A binder to this site on Doc, the bacterial death on curing toxin, has to cover exposed leucine and isoleucine side chains while accommodating the charged residues interspersed among them. The surface is largely helical and acidic, with a histidine and a lysine beside its hydrophobic patches.

Target sequence: MKVIYTEQSLDSLEESLHFLIEEQELPLEKVLAIKTQLLDRADSLVTYSKTGQIEEYLEHLDKEHRRLIEGYFKIIYRIEGELIYITDFFDTRQNPEKMKG

Starting nanobody sequence: EVQLVESGGGLVQPGRSLTLSCAASGFTVSSYLTGWYRQAPGKQRELVAAIYRGKTAYADSVKGRFTISRDNAKNSIYLQMNSLRPEDTALYYCARSNLALRFEYGGVWGQGTQVTVSS

Predicted complex (target, then binder):
């Protein structure tokens, strides 16, 4: 199994981390720790790919998107053969309609 | 072409100060996570200090002694190193990354400048 970070997921994470620093004024040390925790959790899917539950907000896409929960974030992914695509790092304090698959 | 060029390293006595400079070209330093890493002989490269949008982070081993800063007009970052100790001896690298990337995988690095703290 191999984890693939989509451009969409990395852009979403970048925007969320920027928001934490600029709008919520979290210390940079804390934001960098949050990033590391999210990336480490996503990388763990190479071993435990089916640990995440099905994400109901994305059922209309019919790709069996799954989620892991880490802090205030959902890590959204789907499995395709031997590949695990990370499609979003979604801050759950946002409107669920912004979640991406 | 994106480049980072470090300067300011040298041989100094314990307790003295040194300022490292990193001149960036091909990108705007204020738009990225930038910082300093160091690698001592036989050790892994470690983060020393980082800056993003005016906020800073420091390794515990250097807090209170080192200060990272940025000069947007000169497109440069600096590391002021005070109260230097022999254990600060290392090759110091300037680096940049996006917030979402691990420095180790997605960063752009300079060639490094040597700092040696010795009697």
């Amino acid at each position: 199994m191999k984890v693939i970070y989509t451009e969409q997921s990395l852009d979403s994470l970048e925007e969320s981390l920027h928001f934490l620093i600029e709008e919520q004024e979290l210390p940079l040390e804390k934001v960098l720790a949050i990033k590391t925790q999210l990336l480490d959790r996503a990388d763990s899917l190479v071993t435990y790919s089916k640990t995440g539950q099905i994400e109901e907000y994305l059922e209309h896409l019919d790709k069996e998107h799954r989620r892991l929960i880490e802090g205030y974030f959902k890590i959204i992914y789907r499995i395709e053969g031997e590949l695990i695509y990370i499609t979003d790092f979604f801050d759950t304090r946002q409107n669920p309609e912004k979640m991406k698959g | 072409e994106v480049q980072l060029v470090e300067s300011g390293g040298g041989l100094v006595q314990p307790g003295r100060s040194l300022t490292l400079s990193c001149a960036a070209s091909g990108f705007t330093v204020s738009s990225y996570l930038t910082g300093w890493y160091r690698q001592a002989p036989g050790k892994q490269r470690e983060l020393v200090a980082a800056i993003y949008r005016g906020k800073t982070a420091y390794a515990d081993s250097v807090k209170g002694r080192f200060t990272i800063s940025r000069d947007n007009a000169k497109n440069s970052i600096y590391l002021q190193m005070n109260s230097l100790r022999p254990e600060d001896t290392a090759l110091y690298y300037c680096a940049r990354s996006n917030l979402a990337l691990r420095f180790e995988y997605g960063g752009v690095w300079g060639q490094g400048t040597q700092v040696t703290v010795s009697s």

All structures and binding changes described here were computed, not measured. Numbering is sequential along each chain, and residues belong to the nanobody unless attributed to Doc.

Initially, Leu33 in CDR1 and Tyr52 in CDR2 rested against Doc Leu28, while CDR3 residues Leu99 to Arg102 reached from Doc Glu14 and His18 across to its Lys35 and Asp43. Each round tested a substitution against the parent, the best design up to that point.

In round 1, A100L was predicted to diminish binding sharply. Ala100 had fitted against Doc Leu13 and Glu14, with its backbone hydrogen-bonded to the glutamate. Leucine met Doc Leu10 instead, and neighbouring CDR3 residues lost hydrogen bonds, suggesting that the extra bulk unseated the loop.

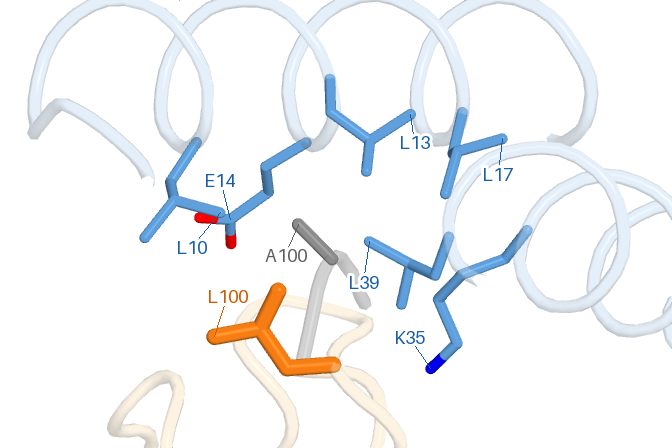
A100L near Doc Leu10, Leu13 and Glu14, with the old side chain in gray, the new one in orange and target residues in blue. Each close-up shows one of several predicted models, with close polar atoms joined by dashes; some don't hold up in repeat predictions, and the text doesn't count them.

Round 2 tested R102M, which diminished predicted binding. Methionine kept contact with Doc Leu39 and reached Doc Tyr5, but could not reproduce arginine's salt bridges to Doc Asp40 and Asp43 or its hydrogen bond to the Doc Leu39 backbone. Nonpolar contact appeared to be a poor exchange at this acidic patch.

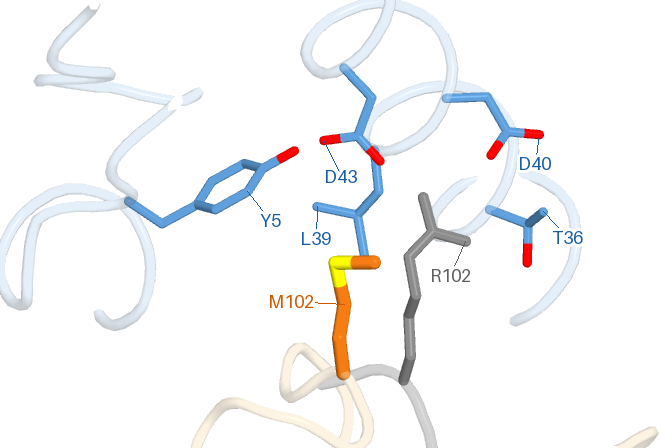
R102M with Doc Tyr5, Leu39, Asp40 and Asp43.

A100K, in round 3, was predicted to diminish binding greatly. Lysine formed salt bridges with Doc Asp11 and Glu14, yet the backbone hydrogen bonds from positions 99 and 100 to Doc Glu14 disappeared. Complementary charge apparently could not replace the close approach that alanine allowed.

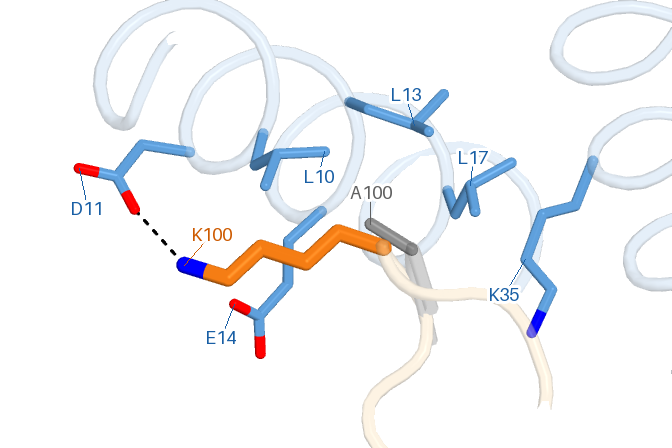
A100K with Doc Leu10, Asp11, Leu13 and Glu14.

With L99M in round 4, modelled binding diminished. Methionine preserved leucine's contacts with Doc Leu17, His18 and Ile21 but lost the packing and backbone hydrogen bond at Doc Glu14. Leucine's branched shape may therefore have mattered alongside its hydrophobicity.

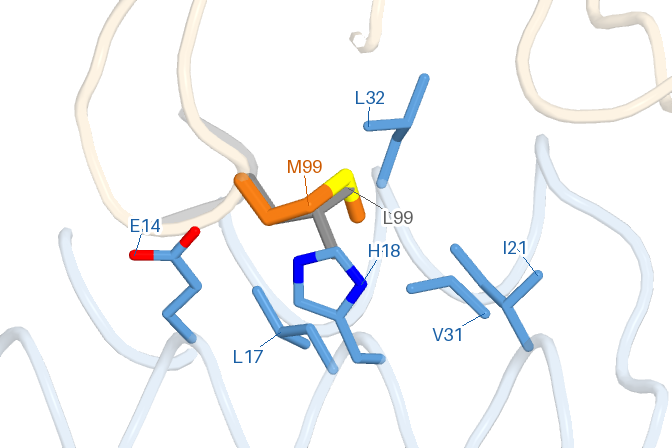
L99M beside Doc Glu14, Leu17, His18 and Ile21.

Round 5 introduced Y52A and strongly diminished predicted binding. Tyrosine had hydrogen-bonded to Doc His18 and lain against Doc Ile21 and Leu28, which alanine scarcely reached. The pose shifted and Leu99 lost contact with Doc Leu17 and His18, so the ring probably helped position the wider interface.

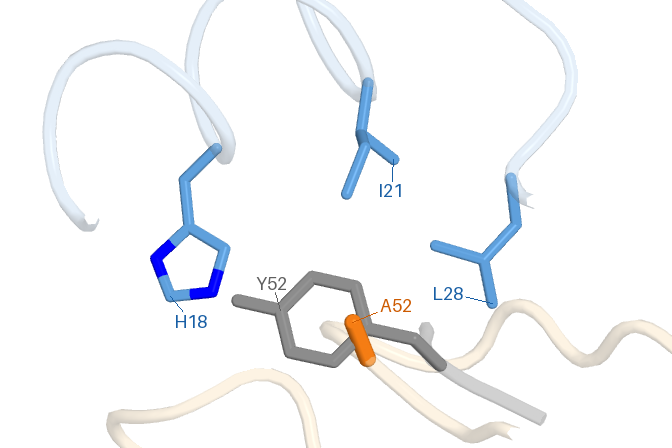
Y52A with Doc His18, Ile21 and Leu28.

In round 6, L33R was predicted to diminish binding severely. Leucine had made a nonpolar contact with Doc Leu28, whereas the arginine variant could not be placed reliably on the target. A long, charged side chain may suit that patch poorly, although no dependable contacts were available to confirm this.

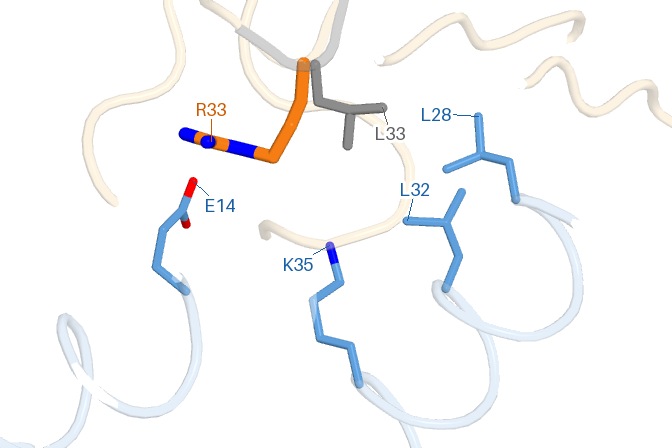
L33R laid onto the parent's pose, with Doc Glu14, Leu28, Leu32 and Lys35.

Computed binding diminished steeply with L99Y in round 7. Tyrosine lay against Doc Leu10 and Glu14, away from the Doc Leu17, His18 and Ile21 surface that leucine had covered, and the position's backbone hydrogen bonds were lost. The ring was probably too bulky for the original site.

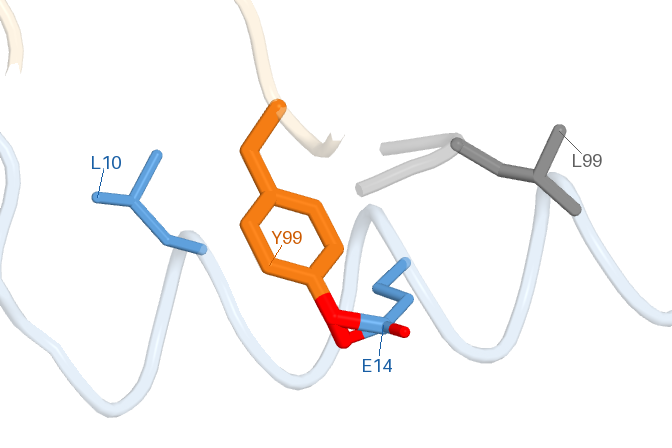
L99Y with Doc Leu10 and Glu14, the parent laid onto the new pose.

L99H, in round 8, was also predicted to diminish binding greatly. Histidine only grazed Doc Glu7, Leu10 and Glu14, and adjacent Ala100 lost its backbone hydrogen bond. A flat, polar ring seemed unable to take over leucine's hydrophobic packing.

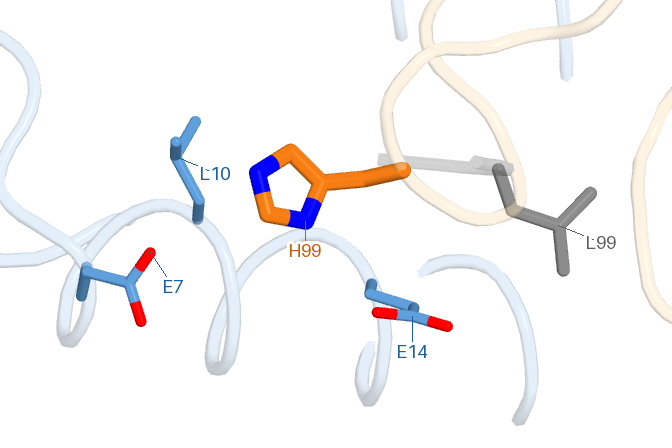
L99H with Doc Glu7, Leu10 and Glu14, the parent overlaid on the new pose.

Round 9 examined Y52M, which markedly diminished modelled binding. Methionine touched Doc His18 without hydrogen-bonding to it and no longer packed against Doc Ile21 or Leu28. A flexible nonpolar chain thus appeared insufficient where tyrosine had supplied a broad ring and a hydroxyl group.

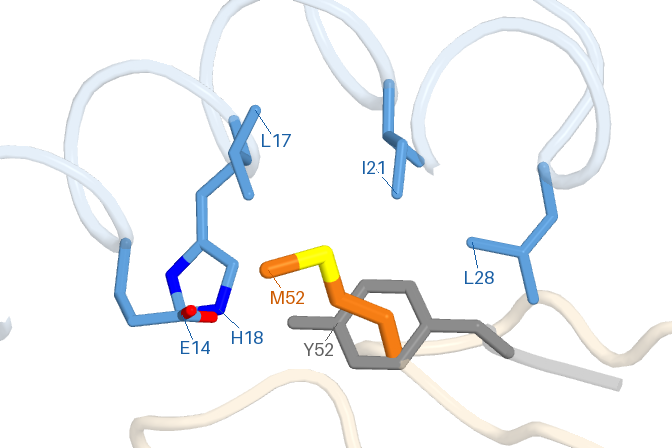
Y52M beside Doc His18, Ile21 and Leu28.

In round 10, T34A was predicted to boost binding, and the variant became the parent. Neither threonine nor alanine at this CDR1 position made persistent contact with the target, but neighbouring Leu33 gained packing against Doc Leu32. The smaller residue may have acted indirectly, letting the loop settle against the hydrophobic patch.

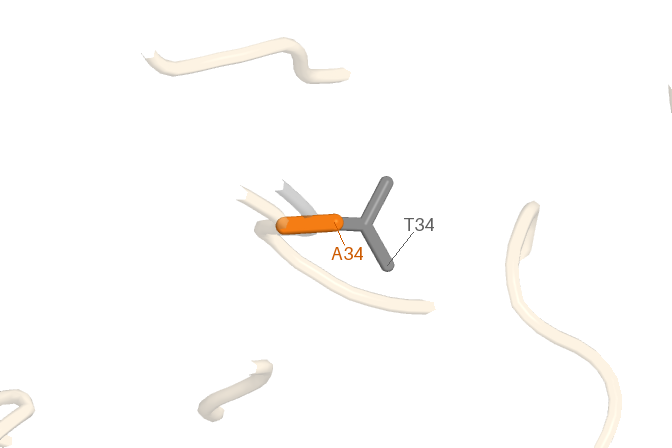
T34A, with no target residue close enough to be drawn.

L99K, made on this parent in round 11, sharply diminished predicted binding. Lysine left leucine's hydrophobic site for salt bridges with Doc Glu7 and Asp11, while Tyr52 lost its hydrogen bond to Doc His18. The new ion pairs seemed to come at the expense of the original fit.

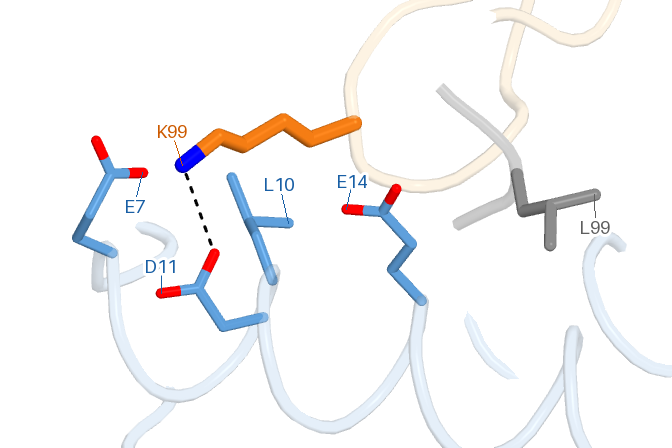
L99K with Doc Glu7, Leu10, Asp11 and Glu14, the parent laid onto the new pose.

T56V left predicted binding essentially unchanged in round 12 and was not retained. Threonine and the similarly sized valine each only brushed Doc Leu28, consistent with a peripheral role for this CDR2 position.

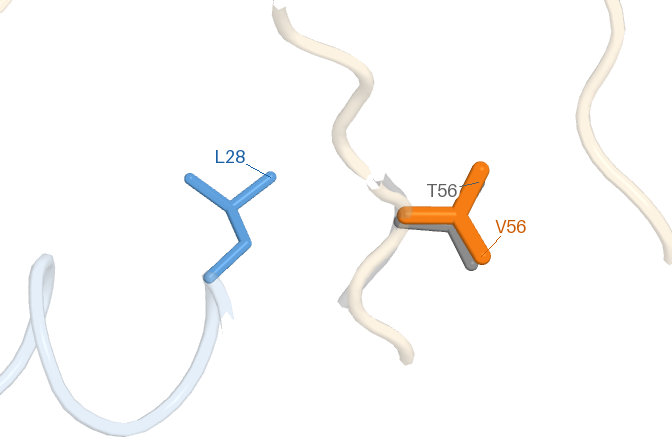
T56V beside Doc Leu28.

In round 13, A100M was predicted to diminish binding substantially. The parent's alanine nestled against Doc Leu10, Leu13 and Glu14, whereas methionine made only glancing contact with Doc Lys35 and lacked the backbone hydrogen bond. Again, there appeared to be little room for a longer side chain.

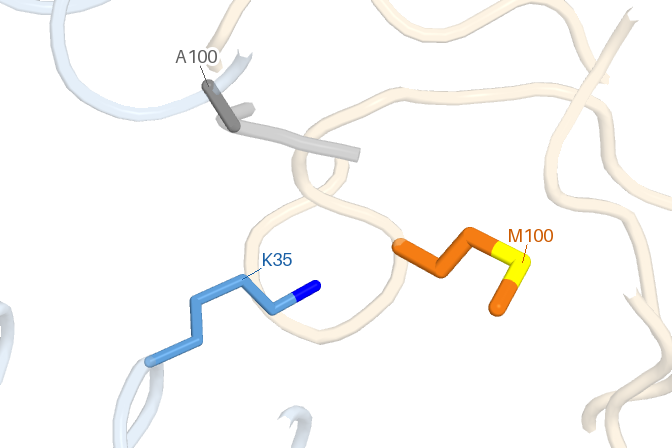
A100M with Doc Lys35, the parent overlaid on the new pose.

Modelled binding diminished strongly with Y52T in round 14. Threonine retained contact with Doc Leu28 but lost the packing on Doc Ile21 and the hydrogen bond to Doc His18. Although it also carries a hydroxyl, it was presumably too short to span these residues.

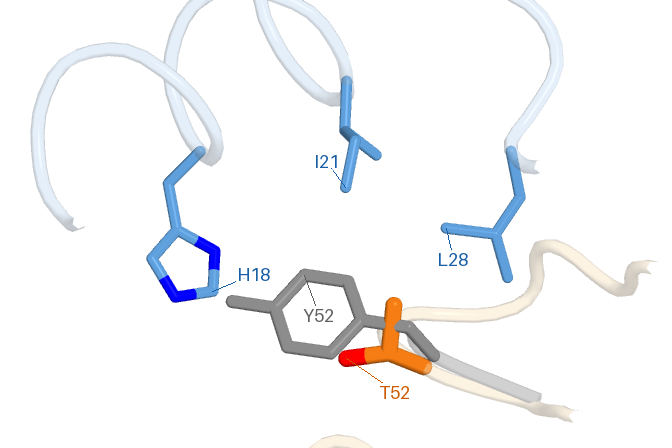
Y52T with Doc His18, Ile21 and Leu28.

Round 15 tested R102V, which was predicted to diminish binding greatly. Valine contacted Doc Leu10 in place of Doc Leu39, Asp40 and Asp43. As with methionine here, Leu99 and Leu101 lost their backbone hydrogen bonds to Doc Lys35, suggesting that arginine helped anchor the surrounding loop.

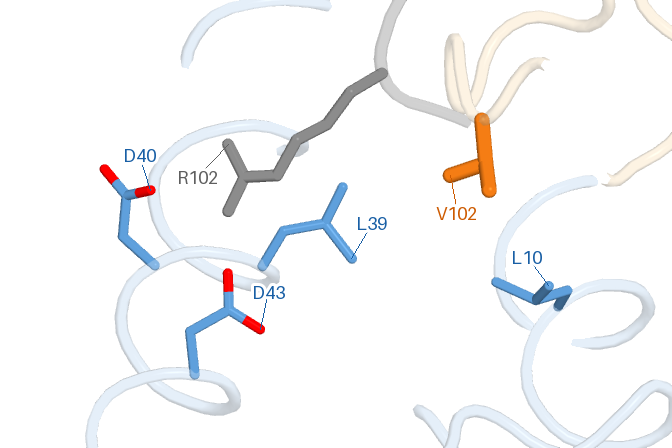
R102V with Doc Leu10, Leu39, Asp40 and Asp43.

N98K, in round 16, boosted predicted binding and was carried forward with T34A. Asparagine at this CDR3 position had only skimmed Doc Glu14 and Lys35, whereas lysine packed against the glutamate. Its greater reach and positive charge plausibly suited that acidic neighbour, although no salt bridge was identified.

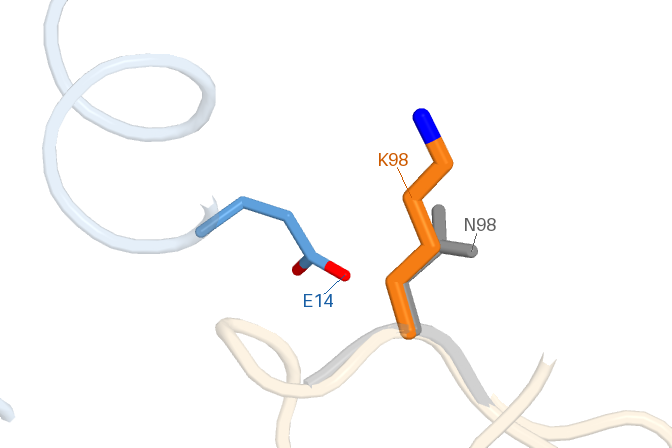
N98K beside Doc Glu14.

In round 17, A100E was predicted to diminish binding relative to the new parent. Glutamate kept the contacts with Doc Leu10, Leu13 and Glu14, but the backbone hydrogen bond to Doc Glu14 was lost, as was the packing of Lys98. Size seemed a likelier cause than charge alone, since neutral and positive replacements had also broken that bond.

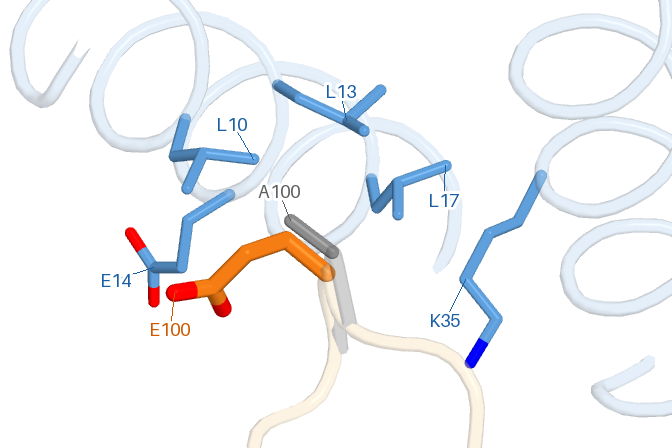
A100E with Doc Leu10, Leu13 and Glu14.

Y52K diminished computed binding in round 18. Lysine still rested on Doc Leu28 but gave up the interactions with Doc His18 and Ile21. A salt bridge gained between Arg53 and Doc Glu22 apparently did not compensate.

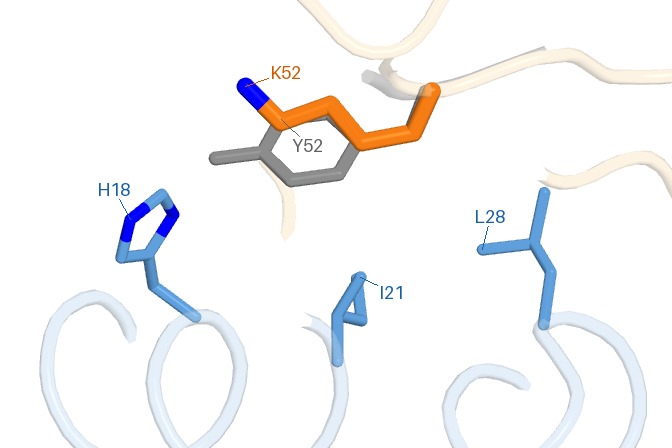
Y52K beside Doc His18, Ile21 and Leu28.

The best design overall combined T34A and N98K. Together they were predicted to boost binding greatly over the starting nanobody, and the interface was modelled with confidence.

Final sequence: EVQLVESGGGLVQPGRSLTLSCAASGFTVSSYLAGWYRQAPGKQRELVAAIYRGKTAYADSVKGRFTISRDNAKNSIYLQMNSLRPEDTALYYCARSKLALRFEYGGVWGQGTQVTVSS

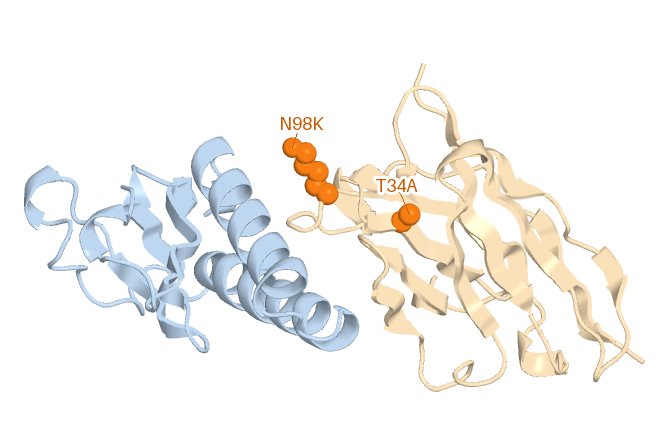
The final complex, with Doc in pale blue, the nanobody in pale orange and the side chains changed by T34A and N98K as orange spheres.

Overall, the predictions favored a binder with CDR3 seated closely against the target. This called for a branched aliphatic Leu99 against Doc Leu17, His18 and Ile21, a small Ala100 that let the backbone hydrogen-bond to Doc Glu14, and a long, cationic Arg102 paired with Doc Asp40 and Asp43. In the other loops, they favored the ring and hydroxyl of Tyr52 across Doc His18, Ile21 and Leu28, and a nonpolar Leu33 against Doc Leu28 and Leu32. The predicted gains lay next to these anchors, with alanine at position 34 and lysine at 98. The models argued against enlarging Ala100, placing rings or charge at 99, removing the charge at 102, replacing Tyr52 or putting arginine at 33. Despite the site's acidity, added positive charge was favored only where it left the existing packing and backbone hydrogen bonds intact.